# Reading a Mixed Surface: A Minibinder on a TetR-Family Regulator

The residue that stands out at this site is a phenylalanine: an aromatic ring on a helix of the target, with a proline-rich loop on one side and a group of acidic residues on the other. A binder here has to satisfy both greasy and charged neighbours.

The target is a transcriptional regulator of the TetR family, a group best known as DNA-binding repressors that respond to small molecules. The binder is a 63-residue minibinder. The structures and the outcomes below are all computed, not measured: plausible predictions from a structural model that nobody has verified.

Target sequence: MSELPPDVVLLWGLQNESRRGPKPSLSIEDITQAAIELADAEGLAAVSMARVAERLGNSTMALYRHVKSKDELLTLMSDAALEQPDPLPEGVDWRTGLTFWADNVLTVIRRHRWYAQLPIPGPPTGPKNLAWFDAALGALADTGLSEEAKVGVVMGLITYVQGEVRLSLDLAAGFADNPEAFSRYGATLARVVDPRRLPALARVLEAGVFQPDLEFEQSGDADFDFGLQLYLDGIANFIERTCQDGADPAPAPGAES

Starting binder: SRERVLELIAEIFADPDIAKSPERIAEGMQRINEVVKEIDDKDEREELNLLFIRKLRKARAAQ

The phenylalanine is Phe100. The loop beside it runs from Asp86 to Asp93, and the acidic group includes Asp103 and Asp225. Binder residues discussed here are numbered 63 or lower, and target residues 86 or higher. In the starting model, binder helix 2 lies against the loop and Phe100, with Ile25, Met29 and Asn33 in contact. Helix 3 runs from Glu46 past Ile53 to Arg57 and Arg60, which pair with the acids. Each variant below is built on the incumbent, the best design so far.

## 1. Glu34 and Leu50

What is the expected affinity change for the variant with Glu34 to Asn and Leu50 to Arg? An increase, so both substitutions carry forward. Glu34, on helix 2, has no steady target contact before or after. On helix 3, Leu50 packs against the target's Thr99, while Arg50 reaches Gln229 instead. A long, polar side chain may suit that polar neighbour better, although Arg50 also sits near the like-charged Arg95. The two substitutions came together, so their effects can't be separated.

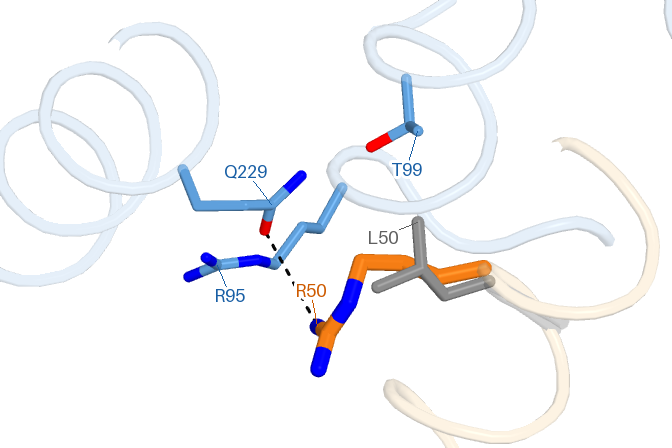
Leu50 to Arg, with the old side chain in gray, the new one in orange and the target's Arg95, Thr99 and Gln229 in blue. The close-ups each come from a single predicted structure, whose polar contacts are dashed; the text follows the consensus of the predictions, so the two can differ.

## 2. Met29 and Leu56

Does the variant with Met29 to Glu and Leu56 to Val bind the target less well than the incumbent? Yes, far less well by prediction, and the incumbent stays. Met29, on helix 2, packs against the target's Leu88, Pro89 and Phe100, and Leu56, on helix 3, also rests on Phe100. The model finds no reliable pose for the variant, so there are no new contacts to read. A likely problem is the negative charge of Glu29 among greasy neighbours. The part played by Val56 is unknown.

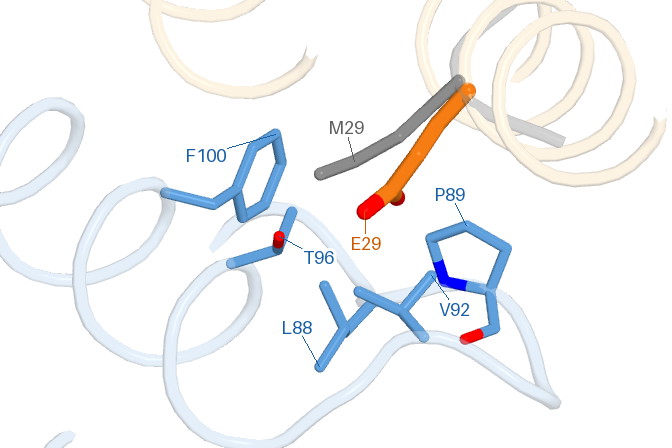
Met29 to Glu near the target's Leu88, Pro89, Val92, Thr96 and Phe100, with the variant laid onto the incumbent's pose.

## 3. Asn33 and Ile53

Does the variant with Asn33 to Ser and Ile53 to Tyr bind the target more tightly than the incumbent does? No, the prediction is far weaker binding, and neither substitution is kept. Asn33, on helix 2, hydrogen-bonds to the backbone of the target's Gly91 and packs on Val92; Ser33 merely grazes Thr96. On helix 3, Ile53 touches Thr99, Phe100 and Asp103, but Tyr53 keeps only Thr99. The whole binder shifts, and Ile25 loses Phe100. The bulkier tyrosine may not fit where isoleucine did, though the serine could share the blame.

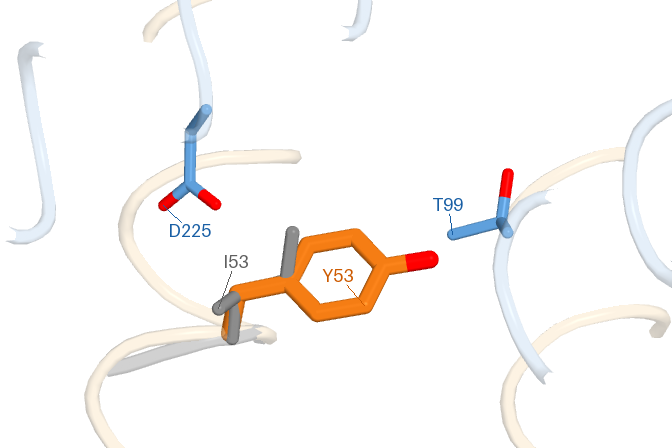
Ile53 to Tyr near the target's Thr99 and Asp225, with the old binder laid onto the new pose.

## 4. Ile25 and Glu46

What is the expected affinity change for the variant with Ile25 to Val and Glu46 to Leu? A large decrease, so the incumbent is unchanged. The direct contacts barely explain it: on helix 2, Val25 still packs on the target's Phe100, and at the start of helix 3, Leu46 still packs on Arg95. Elsewhere, Met29 loses Leu88 and Phe100, while Gln30 gains a hydrogen bond to the backbone of Glu90. One plausible cost is the loss of Glu46's negative charge beside the positive Arg95.

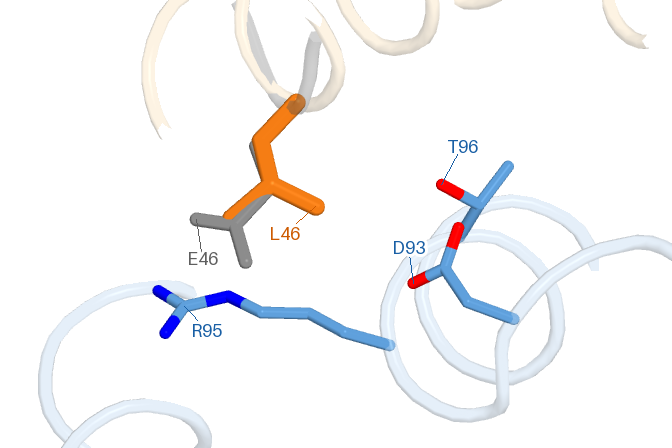
Glu46 to Leu beside the target's Asp93, Arg95 and Thr96.

## 5. Met29 and Arg50

Does the variant with Met29 to Phe and Arg50 to Tyr bind the target less well than the incumbent? No, about as well by prediction, which is not enough to replace it. Phe29 gives up the target's Leu88, gains Thr96, and keeps Pro89 and Phe100. Tyr50 makes only light contact with Thr99, Asp225 and Gln229, where Arg50 had packed on Gln229. Other contacts also trade places: Gln30 gains a hydrogen bond to the backbone of Glu90, and Asn33 loses its own to Gly91. The gains and losses may roughly cancel.

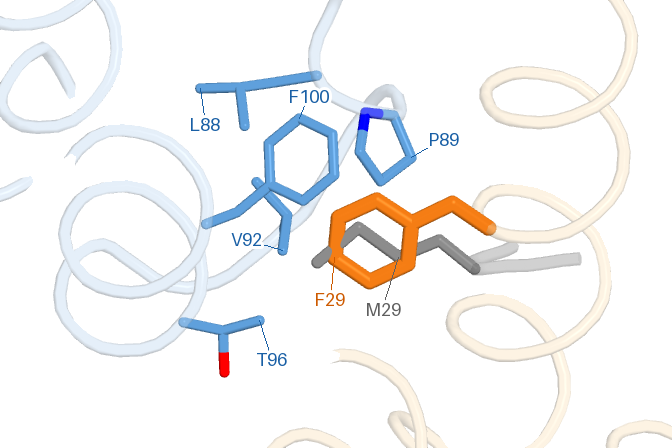
Met29 to Phe near the target's Leu88, Pro89, Val92, Thr96 and Phe100.

## 6. Lys20, Ala26 and Met29

Does the variant with Lys20 to Ala, Ala26 to Leu and Met29 to Phe bind the target more tightly than the incumbent does? Yes, more tightly by prediction, and all three substitutions carry forward. Lys20 lies in a loop and has no steady target contact in either form. On helix 2, Ala26 only skims the target's Pro87 and Pro89, whereas Leu26 packs firmly on both. Phe29 rests on Pro89, Thr96 and Phe100, and Gln30 and Asn33 both gain hydrogen bonds to the backbone of Glu90. The larger greasy surface probably suits the prolines, but the three effects are not separated.

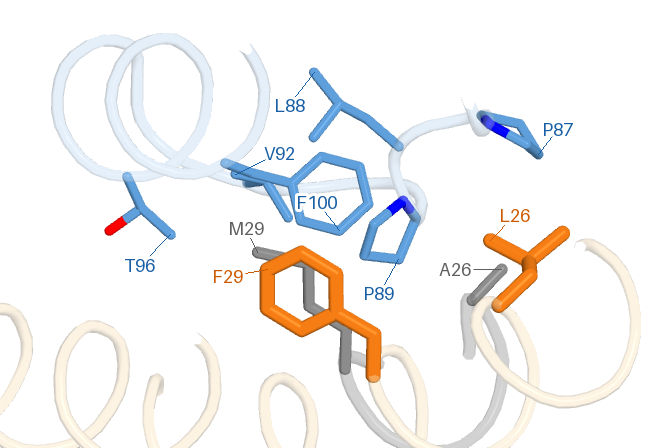
Ala26 to Leu and Met29 to Phe near the target's Pro87, Leu88, Pro89, Val92, Thr96 and Phe100.

## 7. Arg57 and Arg60

What is the expected affinity change for the variant with Arg57 to Leu and Arg60 to Leu? A large decrease, and both arginines stay. They sit toward the end of helix 3. Arg57 forms salt bridges with the target's Asp103, Asp221 and Asp225, and Arg60 with Asp86 and Asp103. With leucine at both positions, the model can't place the binder with confidence. The probable reason is charge: leucine can't pair with an acid. How much each arginine matters alone remains open.

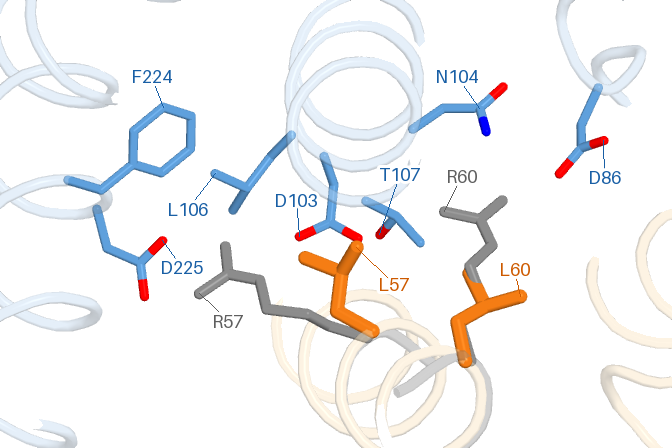
Arg57 to Leu and Arg60 to Leu near the target's Asp86, Asp103, Asn104, Leu106, Thr107, Phe224 and Asp225, with the variant laid onto the incumbent's pose.

## 8. Leu26 and Glu46

Does the variant with Leu26 to Phe and Glu46 to Gln bind the target less well than the incumbent? Yes, less well by prediction, so neither is adopted. Phe26 holds on to the target's Pro87 and Pro89 and even adds Leu88. Gln46 lightly touches Arg95 and no longer carries a negative charge. Meanwhile Gln30 and Asn33 lose their hydrogen bonds to the backbone of Glu90. Those losses may outweigh the extra greasy contact, but the model doesn't show which substitution causes them.

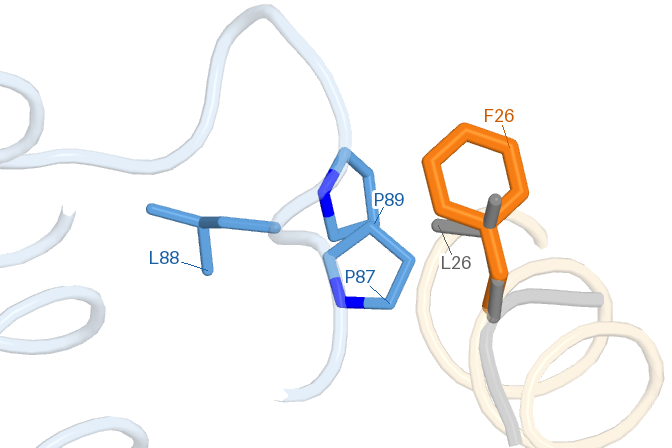
Leu26 to Phe against the target's Pro87, Leu88 and Pro89.

## 9. Leu26 and Arg50

Does the variant with Leu26 to Gln and Arg50 to Leu bind the target more tightly than the incumbent does? No, less tightly by prediction, and the incumbent remains. Gln26 only brushes the target loop from Pro87 to Glu90, and Leu50 makes faint contact with Thr99 and Gln229. Nearby, Phe29 swaps Phe100 for Val92, and Gln30 loses Pro89. Each substitution seems mismatched in polarity, with a polar side chain facing prolines and a greasy one facing Gln229.

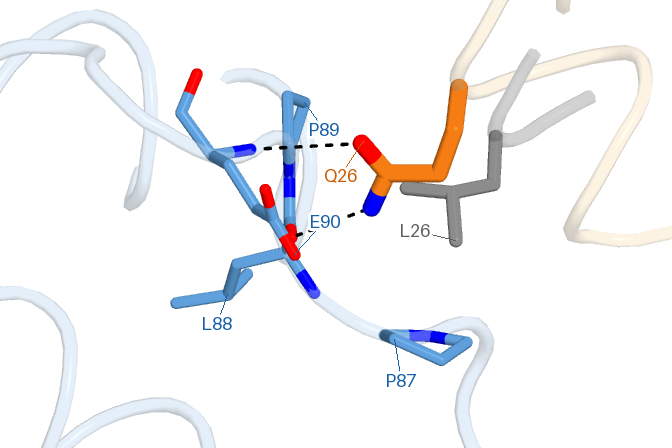
Leu26 to Gln beside the target's Pro87, Leu88, Pro89 and Glu90.

## 10. Glu46, Ile53 and Arg57

What is the expected affinity change for the variant with Glu46 to Tyr, Ile53 to Val and Arg57 to Asn? A large decrease, so none of the three is kept. Tyr46 gains plenty, packing on the target's Arg95, Thr96 and Gln229 and hydrogen-bonding to Thr99 and Gln229. Val53 keeps Phe100 and Asp103 but loses Thr99. Asn57 only grazes Asp103 and Thr107, and its salt bridges are gone. Losing that positive charge among acids is the likeliest cost, even with Arg50 now pairing with Asp225.

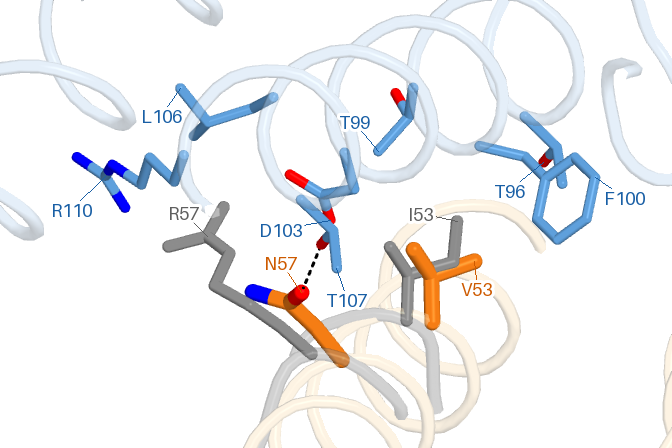
Ile53 to Val and Arg57 to Asn near the target's Thr96, Thr99, Phe100, Asp103, Leu106, Thr107 and Arg110.

## 11. Leu26 and Arg60

Does the variant with Leu26 to Asn and Arg60 to Lys bind the target less well than the incumbent? Yes, less well by prediction, and both original residues stay. Asn26 leaves the target's prolines and hydrogen-bonds to the backbone of Glu90. Lys60 keeps the salt bridge with Asp86 and hydrogen-bonds to Asn104, but loses the one with Asp103. Phe29 also drops Phe100. Lysine preserves the charge, so the loss may owe as much to the missing greasy contact at position 26.

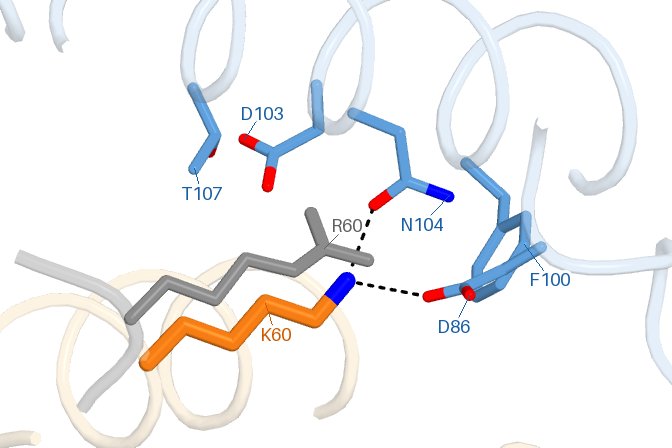
Arg60 to Lys near the target's Asp86, Phe100, Asp103, Asn104 and Thr107.

## 12. Ile25, Gln30 and Arg60

Does the variant with Ile25 to Pro, Gln30 to Gly and Arg60 to Tyr bind the target more tightly than the incumbent does? No, far less tightly by prediction, and the incumbent holds. Ile25 packs on the target's Phe100, Gln30 on Pro89 with a hydrogen bond to the backbone of Glu90, and Arg60 pairs with Asp86 and Asp103. No trustworthy pose emerges for the variant. Proline and glycine both tend to disrupt helices, and helix 2 receives one of each, which may be the main fault. Tyr60 also lacks arginine's charge.

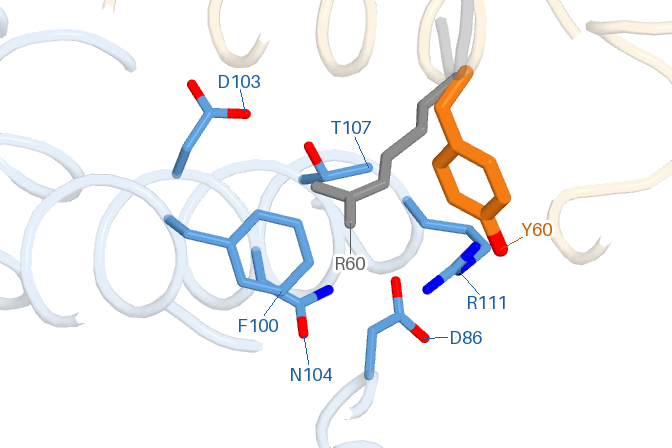
Arg60 to Tyr near the target's Asp86, Phe100, Asp103, Asn104, Thr107 and Arg111, with the variant laid onto the incumbent's pose.

## 13. Ile25, Glu46 and Arg57

What is the expected affinity change for the variant with Ile25 to Val, Glu46 to Pro and Arg57 to Gly? A large decrease, so nothing changes in the incumbent. Ile25 touches the target's Phe100, Glu46 lies near the like-charged Asp93, and Arg57 holds three aspartates. The model commits to no pose here. Glycine has no side chain with which to replace Arg57's salt bridges, which is probably a serious loss, but three simultaneous changes leave the shares unknown.

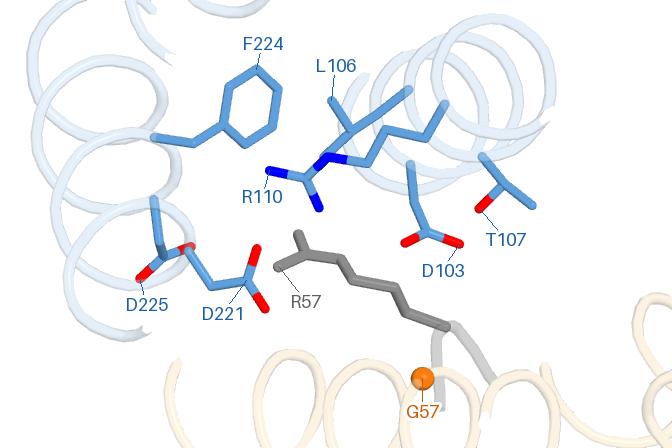
Arg57 to Gly near the target's Asp103, Leu106, Thr107, Arg110, Asp221, Phe224 and Asp225.

## 14. Phe29 and Arg57

Does the variant with Phe29 to Val and Arg57 to Tyr bind the target less well than the incumbent? Yes, far less well by prediction, and both substitutions are dropped. Phe29 packs on the target's Pro89, Thr96 and Phe100, a span that the smaller valine would struggle to cover. Arg57 bridges to Asp103, Asp221 and Asp225, and tyrosine brings no positive charge to replace it. Either could be the cause, and without a dependable pose the model can't say which.

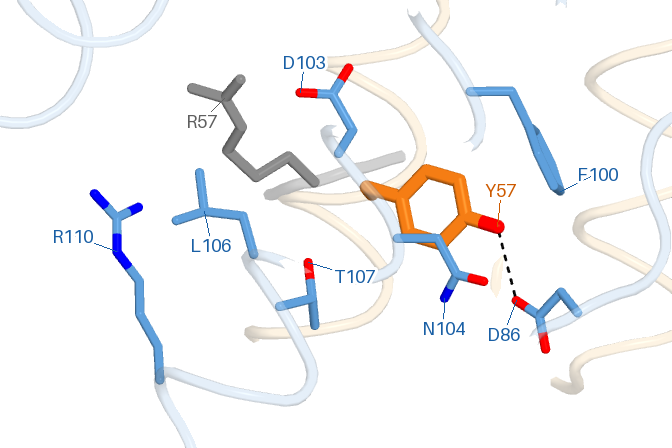
Arg57 to Tyr near the target's Asp86, Phe100, Asp103, Asn104, Leu106, Thr107 and Arg110.

## 15. Asn33 and Arg60

Does the variant with Asn33 to Ser and Arg60 to Asn bind the target more tightly than the incumbent does? No, far less tightly by prediction, and the incumbent stands. Asn33 hydrogen-bonds to the backbone of the target's Glu90 and Gly91 and packs on Val92. Arg60 pairs with Asp86 and Asp103 and packs on Asn104 and Thr107. The variant yields no pose worth interpreting. Asn60 is shorter and uncharged, so the lost salt bridges are a reasonable suspect, with Ser33 possibly adding to the damage.

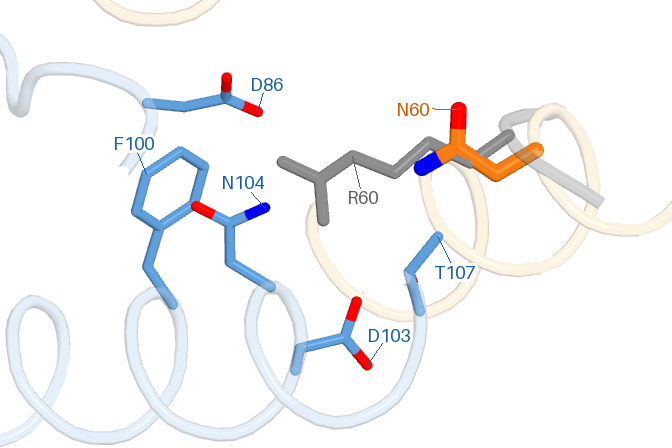
Arg60 to Asn near the target's Asp86, Phe100, Asp103, Asn104 and Thr107, with the variant laid onto the incumbent's pose.

## 16. Asn33 and Glu46

What is the expected affinity change for the variant with Asn33 to Val and Glu46 to Asp? An increase, so both substitutions join the incumbent. Val33 gives up the hydrogen bonds to the backbone of the target's Glu90 and Gly91, but packs on Pro89 as well as Val92. A greasy side chain may simply suit those two neighbours better. Asp46 keeps the negative charge and stays close to the like-charged Asp93, so its contacts don't show any benefit of its own.

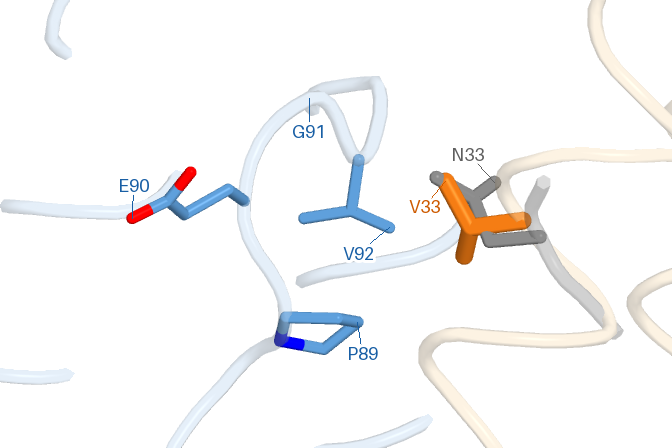
Asn33 to Val near the target's Pro89, Glu90, Gly91 and Val92.

## 17. Asn49 and Arg57

Does the variant with Asn49 to Asp and Arg57 to Pro bind the target less well than the incumbent? Yes, far less well by prediction, and neither is kept. Asn49, on helix 3, packs on the target's Thr96 and hydrogen-bonds to it. Arg57 is the residue that pairs with Asp103, Asp221 and Asp225. Again the model offers no firm pose. Proline removes the positive charge and tends to break a helix, a likely double cost, while the effect of Asp49 can't be isolated.

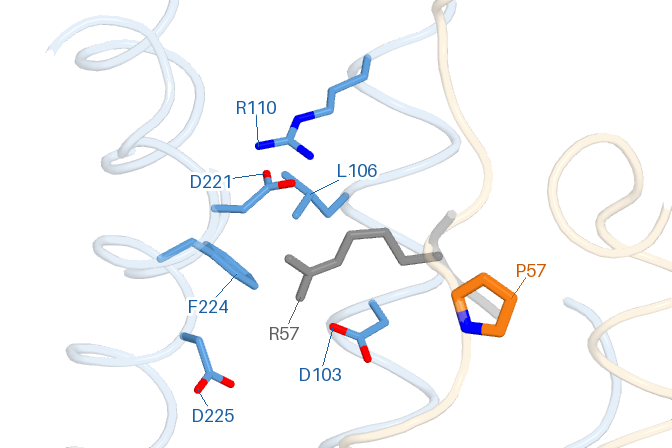
Arg57 to Pro near the target's Asp103, Leu106, Arg110, Asp221, Phe224 and Asp225.

## The final design

The best design overall is the variant with Val33 and Asp46, which also carries Ala20, Leu26, Phe29, Asn34 and Arg50 from earlier rounds. It is predicted to bind far better than the starting design.

Final binder: SRERVLELIAEIFADPDIAASPERILEGFQRIVNVVKEIDDKDERDELNRLFIRKLRKARAAQ

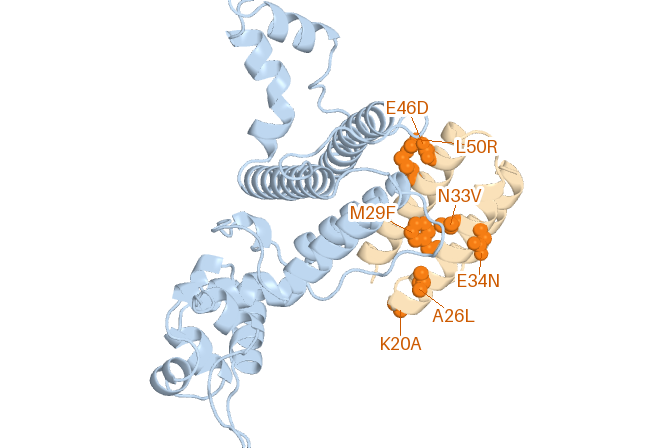
The whole final complex, with the target in pale blue, the binder in pale orange and the side chains that differ from the start as orange spheres.

## What this target wants from a binder

The predictions favor a binder with a greasy face and a positively charged end. On helix 2, the greasy face meets the target's loop and Phe100. Leucine is the best side chain tried at position 26, against Pro87 and Pro89; phenylalanine, glutamine and asparagine all appear in weaker variants. Position 29 favors phenylalanine, with methionine workable, while glutamate and valine appear only in variants that fare far worse. Valine looks best at 33, beside Pro89 and Val92. Ile25 and, on helix 3, Ile53 and Leu56 complete this surface, and no replacement tried at any of them came through in a successful variant.

At the far end of helix 3, the predictions favor arginine at 57 and 60, facing Asp86, Asp103, Asp221 and Asp225. Every variant that changes either one is predicted to be weaker. The mildest of these losses came with lysine at 60, which keeps the charge.

Between these regions, Asn49 serves Thr96, and position 50 favors a long polar side chain near Gln229. Position 46 seems to prefer an acid, though its contacts don't fully explain why.

The things to avoid are charge against the greasy loop, uncharged side chains opposite the aspartates, and proline or glycine within the binding helices. Since every variant changed at least two residues, these are leanings for single positions, not proofs.